Engineer: The target is a phage tail assembly protein, or possibly one domain of it, with this sequence: MNKYLPINIVLQVAKEFDGKELTQLTMRPPTTNDVILSQHHATRVLADGSSHMNEAEAEMHLFAALTGTTREFIGQLEYYDYTQLGKGYDCFLLPLPQYAARCALLFPDSAMESHSPSSEASASESSATGLTTAES

The starting design is a 67-residue minibinder: MSFREFLAEEIRYYIAEIRRDIATYRARKAAGESESEEGRRVDELFRARSRYLFRRLRLAIELYRAA

Backbone model:
């Protein structure tokens, strides 16, 4: 495995999002902008003109962005499931060799599916669904 | 599993992750991998990860004590 791939995280307790029951979340690799924007969302200007960043709020905004959900939805997760998102994010902070080993350990079904050539090709095409047809 | 037991496992998990990061960092440094521009970038990632893991560990400990 020579790149970061989305991690599928199975929820112990399914939750409703946009009228659909979600039994898993897919966390994409973070970009620098994902991190910076989440910190901005969690920063408040205090009465004395200084600013304060709430680290827990920043994390929830980040996970929402990475999973294609909302901060409100992330806040509704059972805490066990929330910590699994944290472990998924932790994997993306490792260099590629350690990422591959850790991801296979913590999320074996996700790593197995990502490694499949057929599954990898399908997943890539699904992710770019707006283009549906072009590549033949 | 109770919530306190779950948090105790979380604490052990984050301690183990921090220890693995320290070991990896030391092995990289011993192999001279920190001297290149790419190596310094990787070291910065480990520092950011360490701060994140420590925050997660601190939270787990605080919740465990409150439970």
């Amino acid at each position: 495995m020579n790149k970061y791939l989305p991690i599928n995280i199975v929820l112990q307790v399914a939750k409703e999002f946009d009228g659909k029951e979600l039994t898993q979340l897919t966390m994409r690799p973070p970009t620098t902008n994902d991190v910076i924007l989440s910190q901005h969302h969690a920063t408040r200007v205090l009465a004395d003109g200084s600013s304060h960043m709430n680290e827990a709020e920043a994390e929830m905004h980040l996970f929402a962005a990475l999973t294609g959900t909302t901060r409100e939805f992330i806040g509704q997760l059972e805490y066990y499931d929330y910590t699994q998102l944290g472990k998924g994010y932790d994997c993306f902070l490792l260099p590629l060799p350690q990422y591959a080993a850790r991801c296979a350990l913590l999320f074996p079904d996700s790593a197995m599916e990502s490694h499949s050539p057929s599954s990898e090709a399908s997943a890539s095409e699904s992710s770019a669904t707006g283009l549906t047809t072009a590549e033949s | 599993m109770s919530f306190r037991e779950f948090l105790a496992e979380e604490i052990r998990y984050y301690i183990a992750e921090i220890r693995r990061d320290i070991a990896t960092y030391r092995a990289r440094k011993a192999a001279g991998e920190s001297e290149s521009e790419e190596g310094r970038r990787v070291d910065e990632l480990f520092r950011a990860r360490s701060r994140y893991l420590f925050r997660r560990l601190r939270l787990a400990i605080e919740l465990y004590r409150a439970a």

Where is the site?

Analyst: It is mostly helical, taking in the target's acidic E55 and E59, a stretch from Y79 to the loop residues L94 and P95, and R102 and L106. Both binder helices contribute contacts. All structures and outcomes here are computed predictions rather than measurements.

Engineer: Call the best design at any point the baseline. Binder R20, in the first helix, lies against the target's similarly charged R102. Does R20N improve or worsen predicted binding?

Analyst: It worsens it, and the candidate has no reliable placement on the target. Removing a repulsion might be expected to help, so the contacts don't explain this. Asparagine's poor fit in helices may matter.

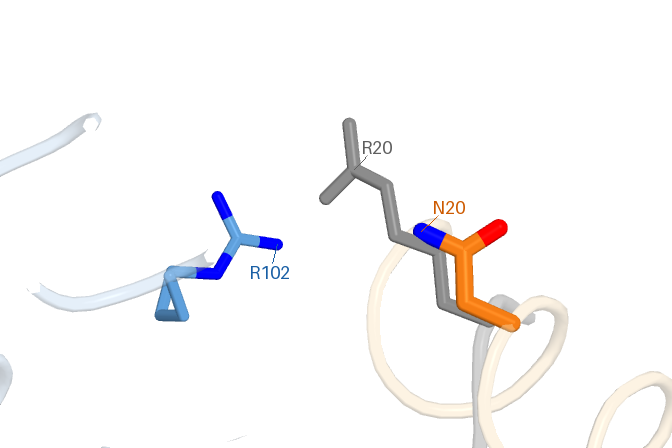
R20N beside target R102, with the old side chain gray, the new one orange and target residues blue. Dashes in these pictures mark polar contacts in a single prediction; the discussion ignores those that don't recur across predictions.

Engineer: Binder F3 touches target Y79, Y13 meets K87 and L106, L45 grazes L93, and R58 pairs with E55. Is F3M+Y13R+L45I+R58K an improvement or a regression?

Analyst: A large predicted regression, with no dependable pose. Losing aromatic packing and putting arginine near target K87 are plausible causes, but no edit is isolated.

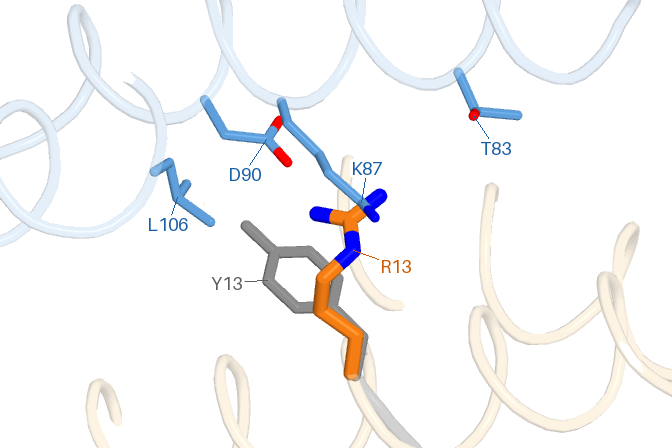
Y13R overlaid on the earlier pose, with target T83, K87, D90 and L106.

Engineer: Binder F6 nestles against target Y79, Y80 and T83. Is F6Y tighter or looser than the baseline?

Analyst: Looser, as modelled, and its docking is uncertain. The added hydroxyl probably lacks room or a hydrogen-bond partner in this patch.

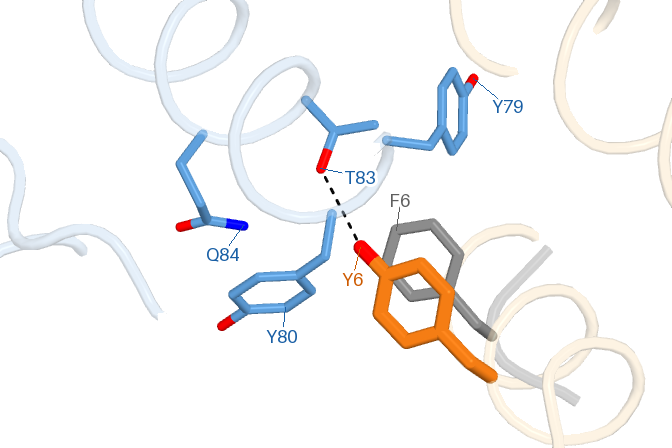
F6Y among target Y79, Y80, T83 and Q84.

Engineer: In the second helix, binder R49 hydrogen-bonds to the backbone of target D90 and lies along L93 and L94. Does R49Y help or hurt?

Analyst: It hurts predicted binding badly, and no clear pose emerges. Arginine offers a flexible stem for packing and a tip that donates hydrogen bonds; a rigid ring likely cannot match that geometry.

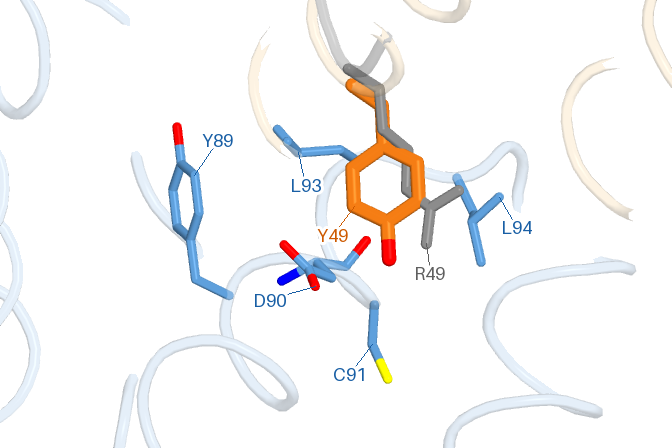
R49Y overlaid on the earlier pose, near target D90, L93 and L94.

Engineer: Binder R56 forms a salt bridge with target E59. Is R56D a step forward or back?

Analyst: A long step back in the predictions, without a trustworthy placement. Reversing the charge presumably turns attraction to E59 into repulsion.

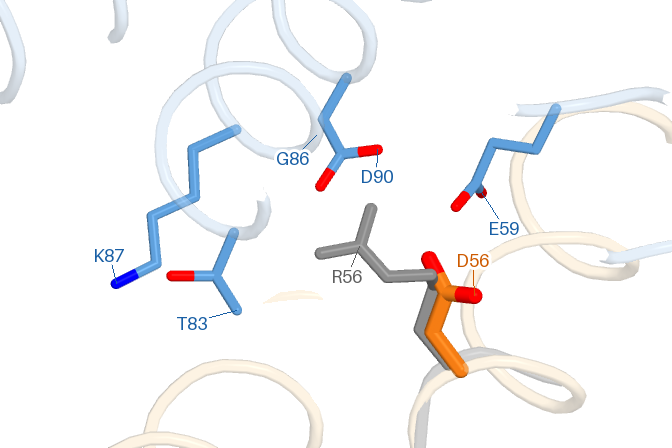
R56D overlaid on the earlier pose, near target E59, G86 and D90.

Engineer: Binder L53 only brushes target D90. Does L53F bind more tightly or more loosely?

Analyst: More loosely, by prediction, with the binding mode unresolved. The bulky ring may crowd this part of the interface.

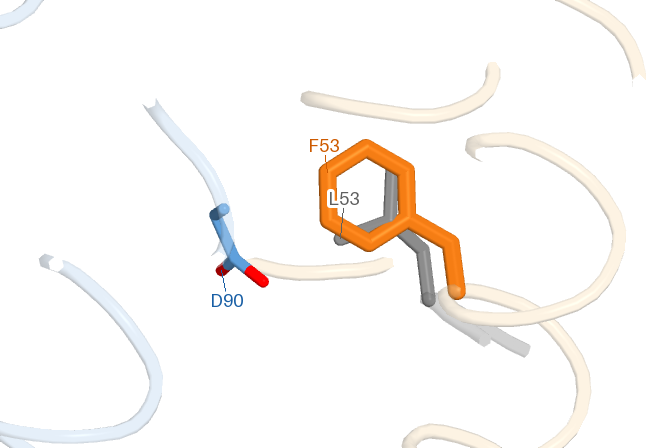
L53F beside target D90.

Engineer: Does L53G, removing that same lightly touching side chain, improve or worsen binding?

Analyst: It improves predicted binding and becomes the baseline. G53 makes no lasting contact, but binder Y52 now meets target G86 and binder R56 hydrogen-bonds to target Y79, while binder E17 loses its packing against target R102. The freed space may let neighbours settle closer.

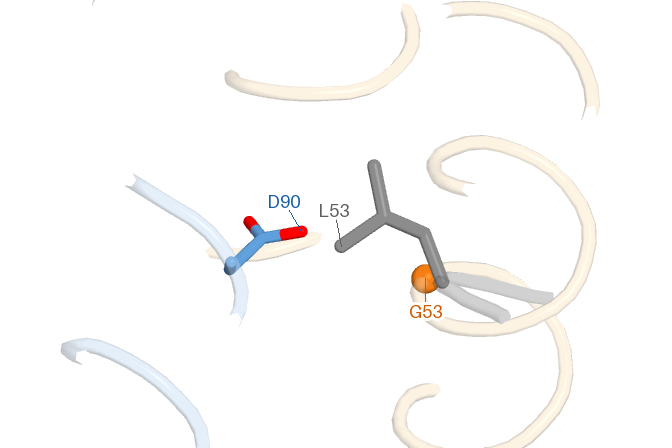
L53G beside target D90.

Engineer: Binder R20 sits near target R102, Y25 has no stable contact, F46 rests on P95, and L59 grazes Y79. Is R20A+Y25L+F46Y+L59M an improvement or a regression?

Analyst: Neither; it is predicted to perform on par, so the baseline stays. A20 and L25 make no lasting contact, Y46 covers target L94 and P95, and M59 meets target Y79. Among other shifts, binder Y13 leaves target L106 and binder R56 loses its hydrogen bond. Gains and losses may cancel.

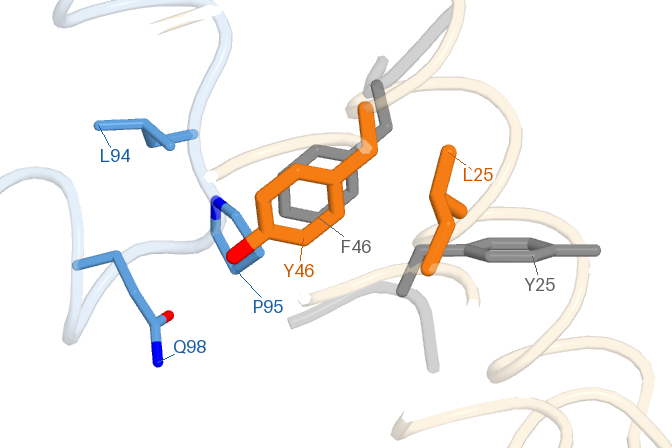
F46Y and Y25L, with target L94, P95 and Q98.

Engineer: Binder T24 skims target Q98 and A48 skims L93, while R28 and S50 have no steady partners. Is T24E+R28M+A48I+S50N tighter or looser?

Analyst: Far looser, as computed. E24 hydrogen-bonds to target Q98 and I48 packs against target L93, but binder F46 leaves target P95, and the salt bridge to target D90 passes from binder R49 to R56. New contacts evidently guarantee nothing, and the blame cannot be assigned to one edit.

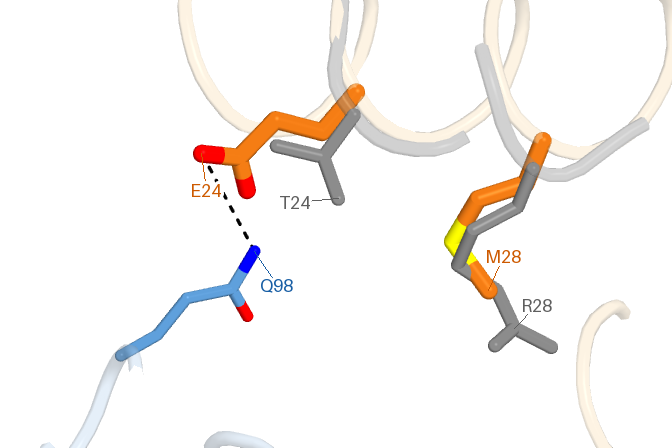
T24E and R28M, with target Q98.

Engineer: Does A48I alone, replacing the alanine that skims target L93, improve or worsen binding?

Analyst: It improves modelled binding and joins the baseline. I48 presses against L93, probably burying more hydrophobic surface. Binder R56 gains target G86 and takes over the D90 salt bridge, while binder Y52 loses its hydrogen bond to target E59. The previous setback therefore seems to involve the accompanying edits.

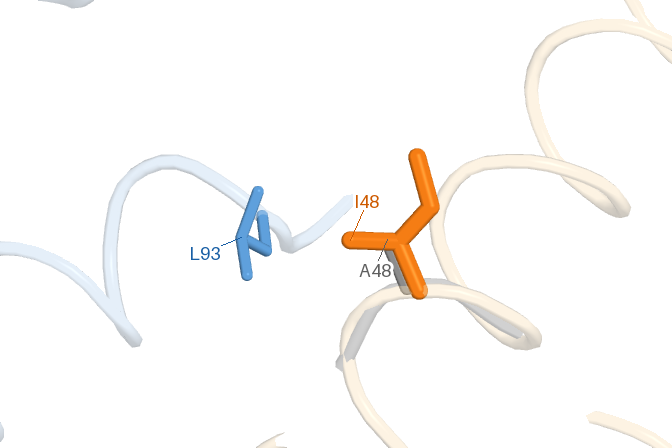
A48I beside target L93.

Engineer: Binder R55 lies against target E55 and forms salt bridges with E55 and E59. Is R55Y an advance or a regression?

Analyst: A predicted regression. Y55 keeps the packing against target E55 but loses the salt bridges, and binder R56 loses its recent gains. Giving up charge pairing is the likely cost in this setting.

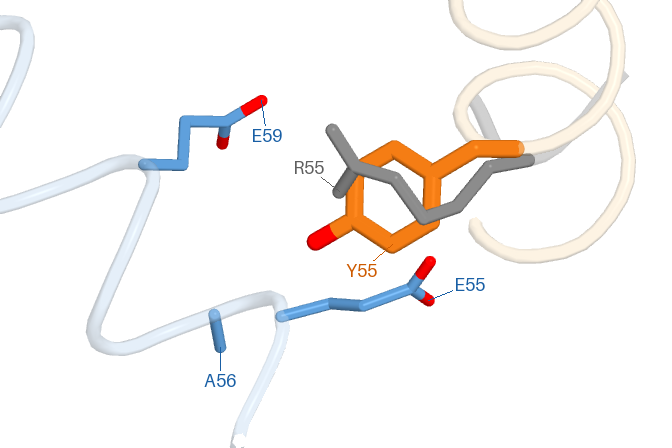
R55Y with target E55, A56 and E59.

Engineer: Back to binder F6, against target Y79, Y80 and T83. Is F6L tighter or looser?

Analyst: Much looser by prediction, with no convincing pose. Since tyrosine also fares poorly, the patch seems to want phenylalanine's flat, wholly nonpolar ring.

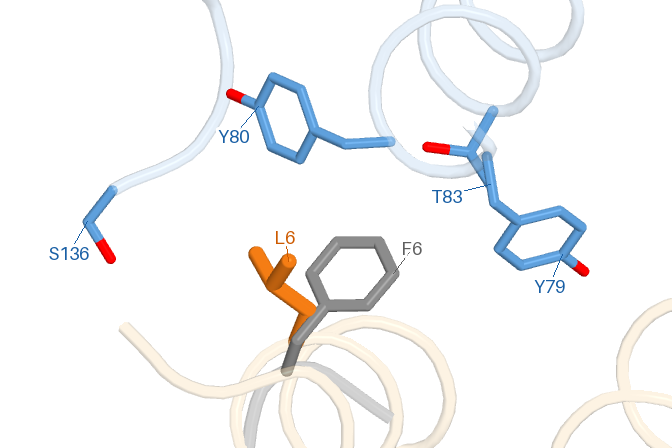
F6L overlaid on the earlier pose, near target Y79, Y80 and T83.

Engineer: Binder E44 has no consistent target contact. Does E44A help or hurt?

Analyst: Neither; it looks neutral in the predictions and is not kept. A44 also stays clear of the target, which probably explains the indifference.

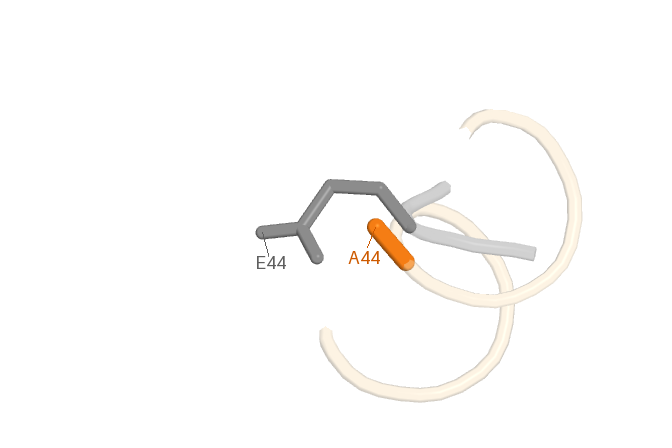
E44A, with no target residue close enough to draw.

Engineer: Binder V42 touches target P95, F46 covers L94 and P95, R55 pairs with E55 and E59, and L59 grazes Y79. Is V42I+F46Y+R55Y+L59M an improvement or a regression?

Analyst: A predicted improvement, and all four edits enter the baseline. I42 only brushes target P95, Y46 retains the loop contacts, Y55 lies across target E55 and E59, and M59 has no steady partner. Binder L45 also gains target L94 and P95. Better seating on that loop might offset the lost salt bridges, but no single edit can take credit, and R55Y alone is unfavorable.

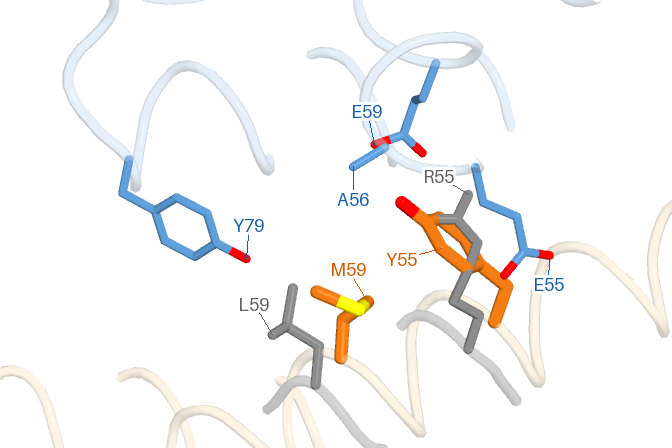
R55Y and L59M, with target E55, A56, E59 and Y79.

Engineer: Binder I48 now only grazes target L93, L131 and T133. Is the reversal I48A tighter or looser?

Analyst: Neither; predicted affinity roughly matches the baseline, so I48 stays. A48 meets T129 and T132 near the target's C-terminus. Isoleucine's advantage may fade when its contact with L93 is so light.

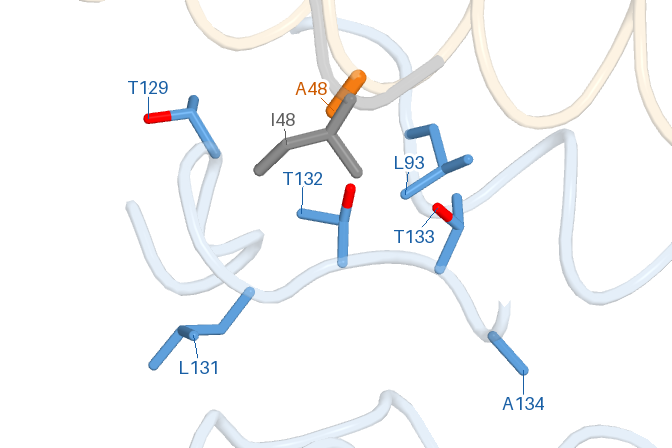
I48A with target L93, T129, L131, T132 and T133.

Engineer: Binder G53 still has no lasting contact. Does restoring leucine with G53L improve or worsen binding?

Analyst: It improves predicted binding and is carried forward. L53 now rests against target D90, which it only brushes in the starting design. The intervening edits may have shifted the helix enough for leucine to fit, so the preference here appears to depend on context.

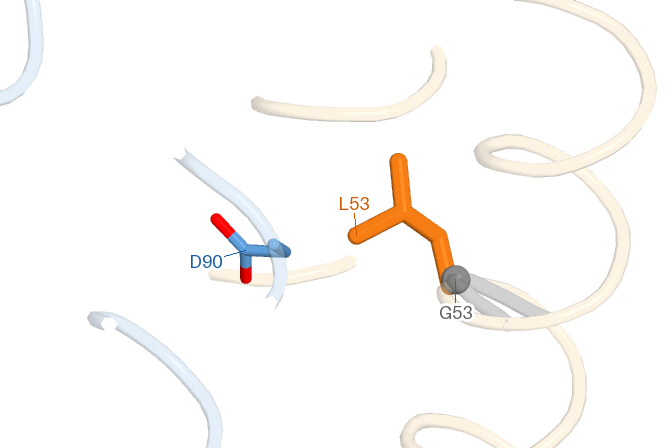
G53L beside target D90.

Engineer: Binder E10 touches target T83 and pairs with K87, R20 is near R102, Y55 covers E55 and E59, and R58 pairs with E55. Is E10I+R20K+Y55D+R58N a gain or a regression?

Analyst: A severe predicted regression, with no reliable pose. It removes salt-bridging side chains and puts an acid beside the target's glutamates. Either could hurt, though their effects cannot be separated.

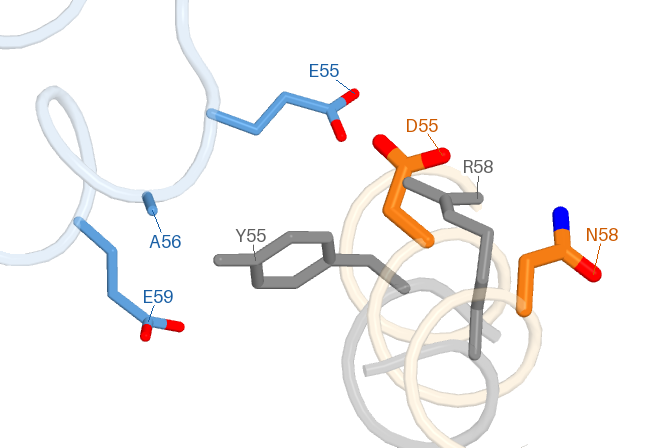
Y55D and R58N, with target E55, A56 and E59.

Engineer: Binder L7 brushes target Y79, Y13 meets K87 and L106, and Y55 and R58 face those same glutamates. Is L7Y+Y13N+Y55Q+R58N tighter or looser?

Analyst: Far looser, as modelled, again without a settled placement. Losing aromatic packing on both helices along with a salt bridge is a plausible cause, but individual contributions are unknown.

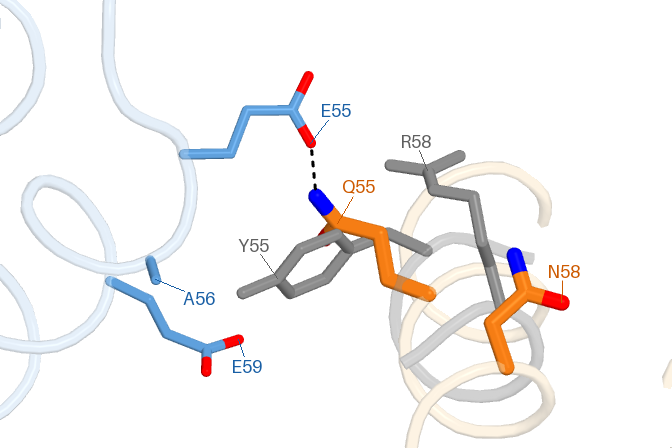
Y55Q and R58N, with target E55, A56 and E59.

Engineer: Which design comes out best overall?

Analyst: The baseline after G53L, carrying V42I+F46Y+A48I+R55Y+L59M relative to the start. It is predicted to bind far better than the starting design, with a confidently modelled interface. Its sequence is: MSFREFLAEEIRYYIAEIRRDIATYRARKAAGESESEEGRRIDELYRIRSRYLFYRLRMAIELYRAA

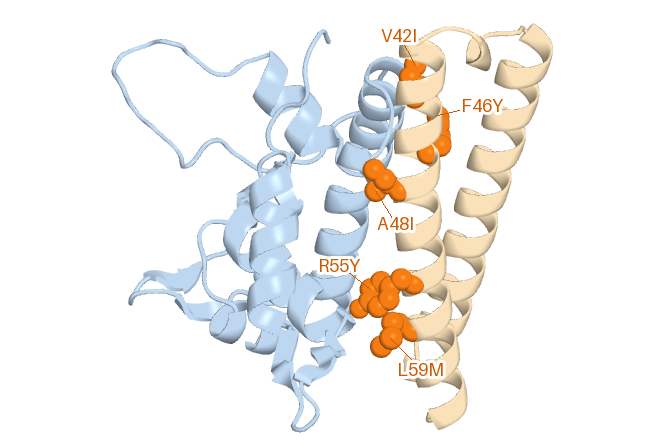
The final complex, with the target pale blue, the binder pale orange and side chains that differ from the start as orange spheres.

Engineer: What does this target want from a binder?

Analyst: On the first helix, the predictions favor phenylalanine at position 6 against target Y79, Y80 and T83. Binder F3 and Y13 add aromatic packing, while E10 and E17 pair with target K87 and R102, although none of these four is tested alone.

On the second helix, they favor arginine at 49 for target D90, L93 and L94, and positive charge at 56 for target E59. Binder R58 pairs with target E55, and binder Y52 spans the middle of the site. Hydrophobic or aromatic side chains at 42, 45, 46 and 48 cover target L93 through P95. Positions 48, 53 and 55 depend on their surroundings, so they are worth revisiting after other edits.

The predictions disfavor tyrosine or leucine at binder position 6, asparagine at 20, tyrosine at 49, phenylalanine at 53, and negative charge facing the target's E55 and E59.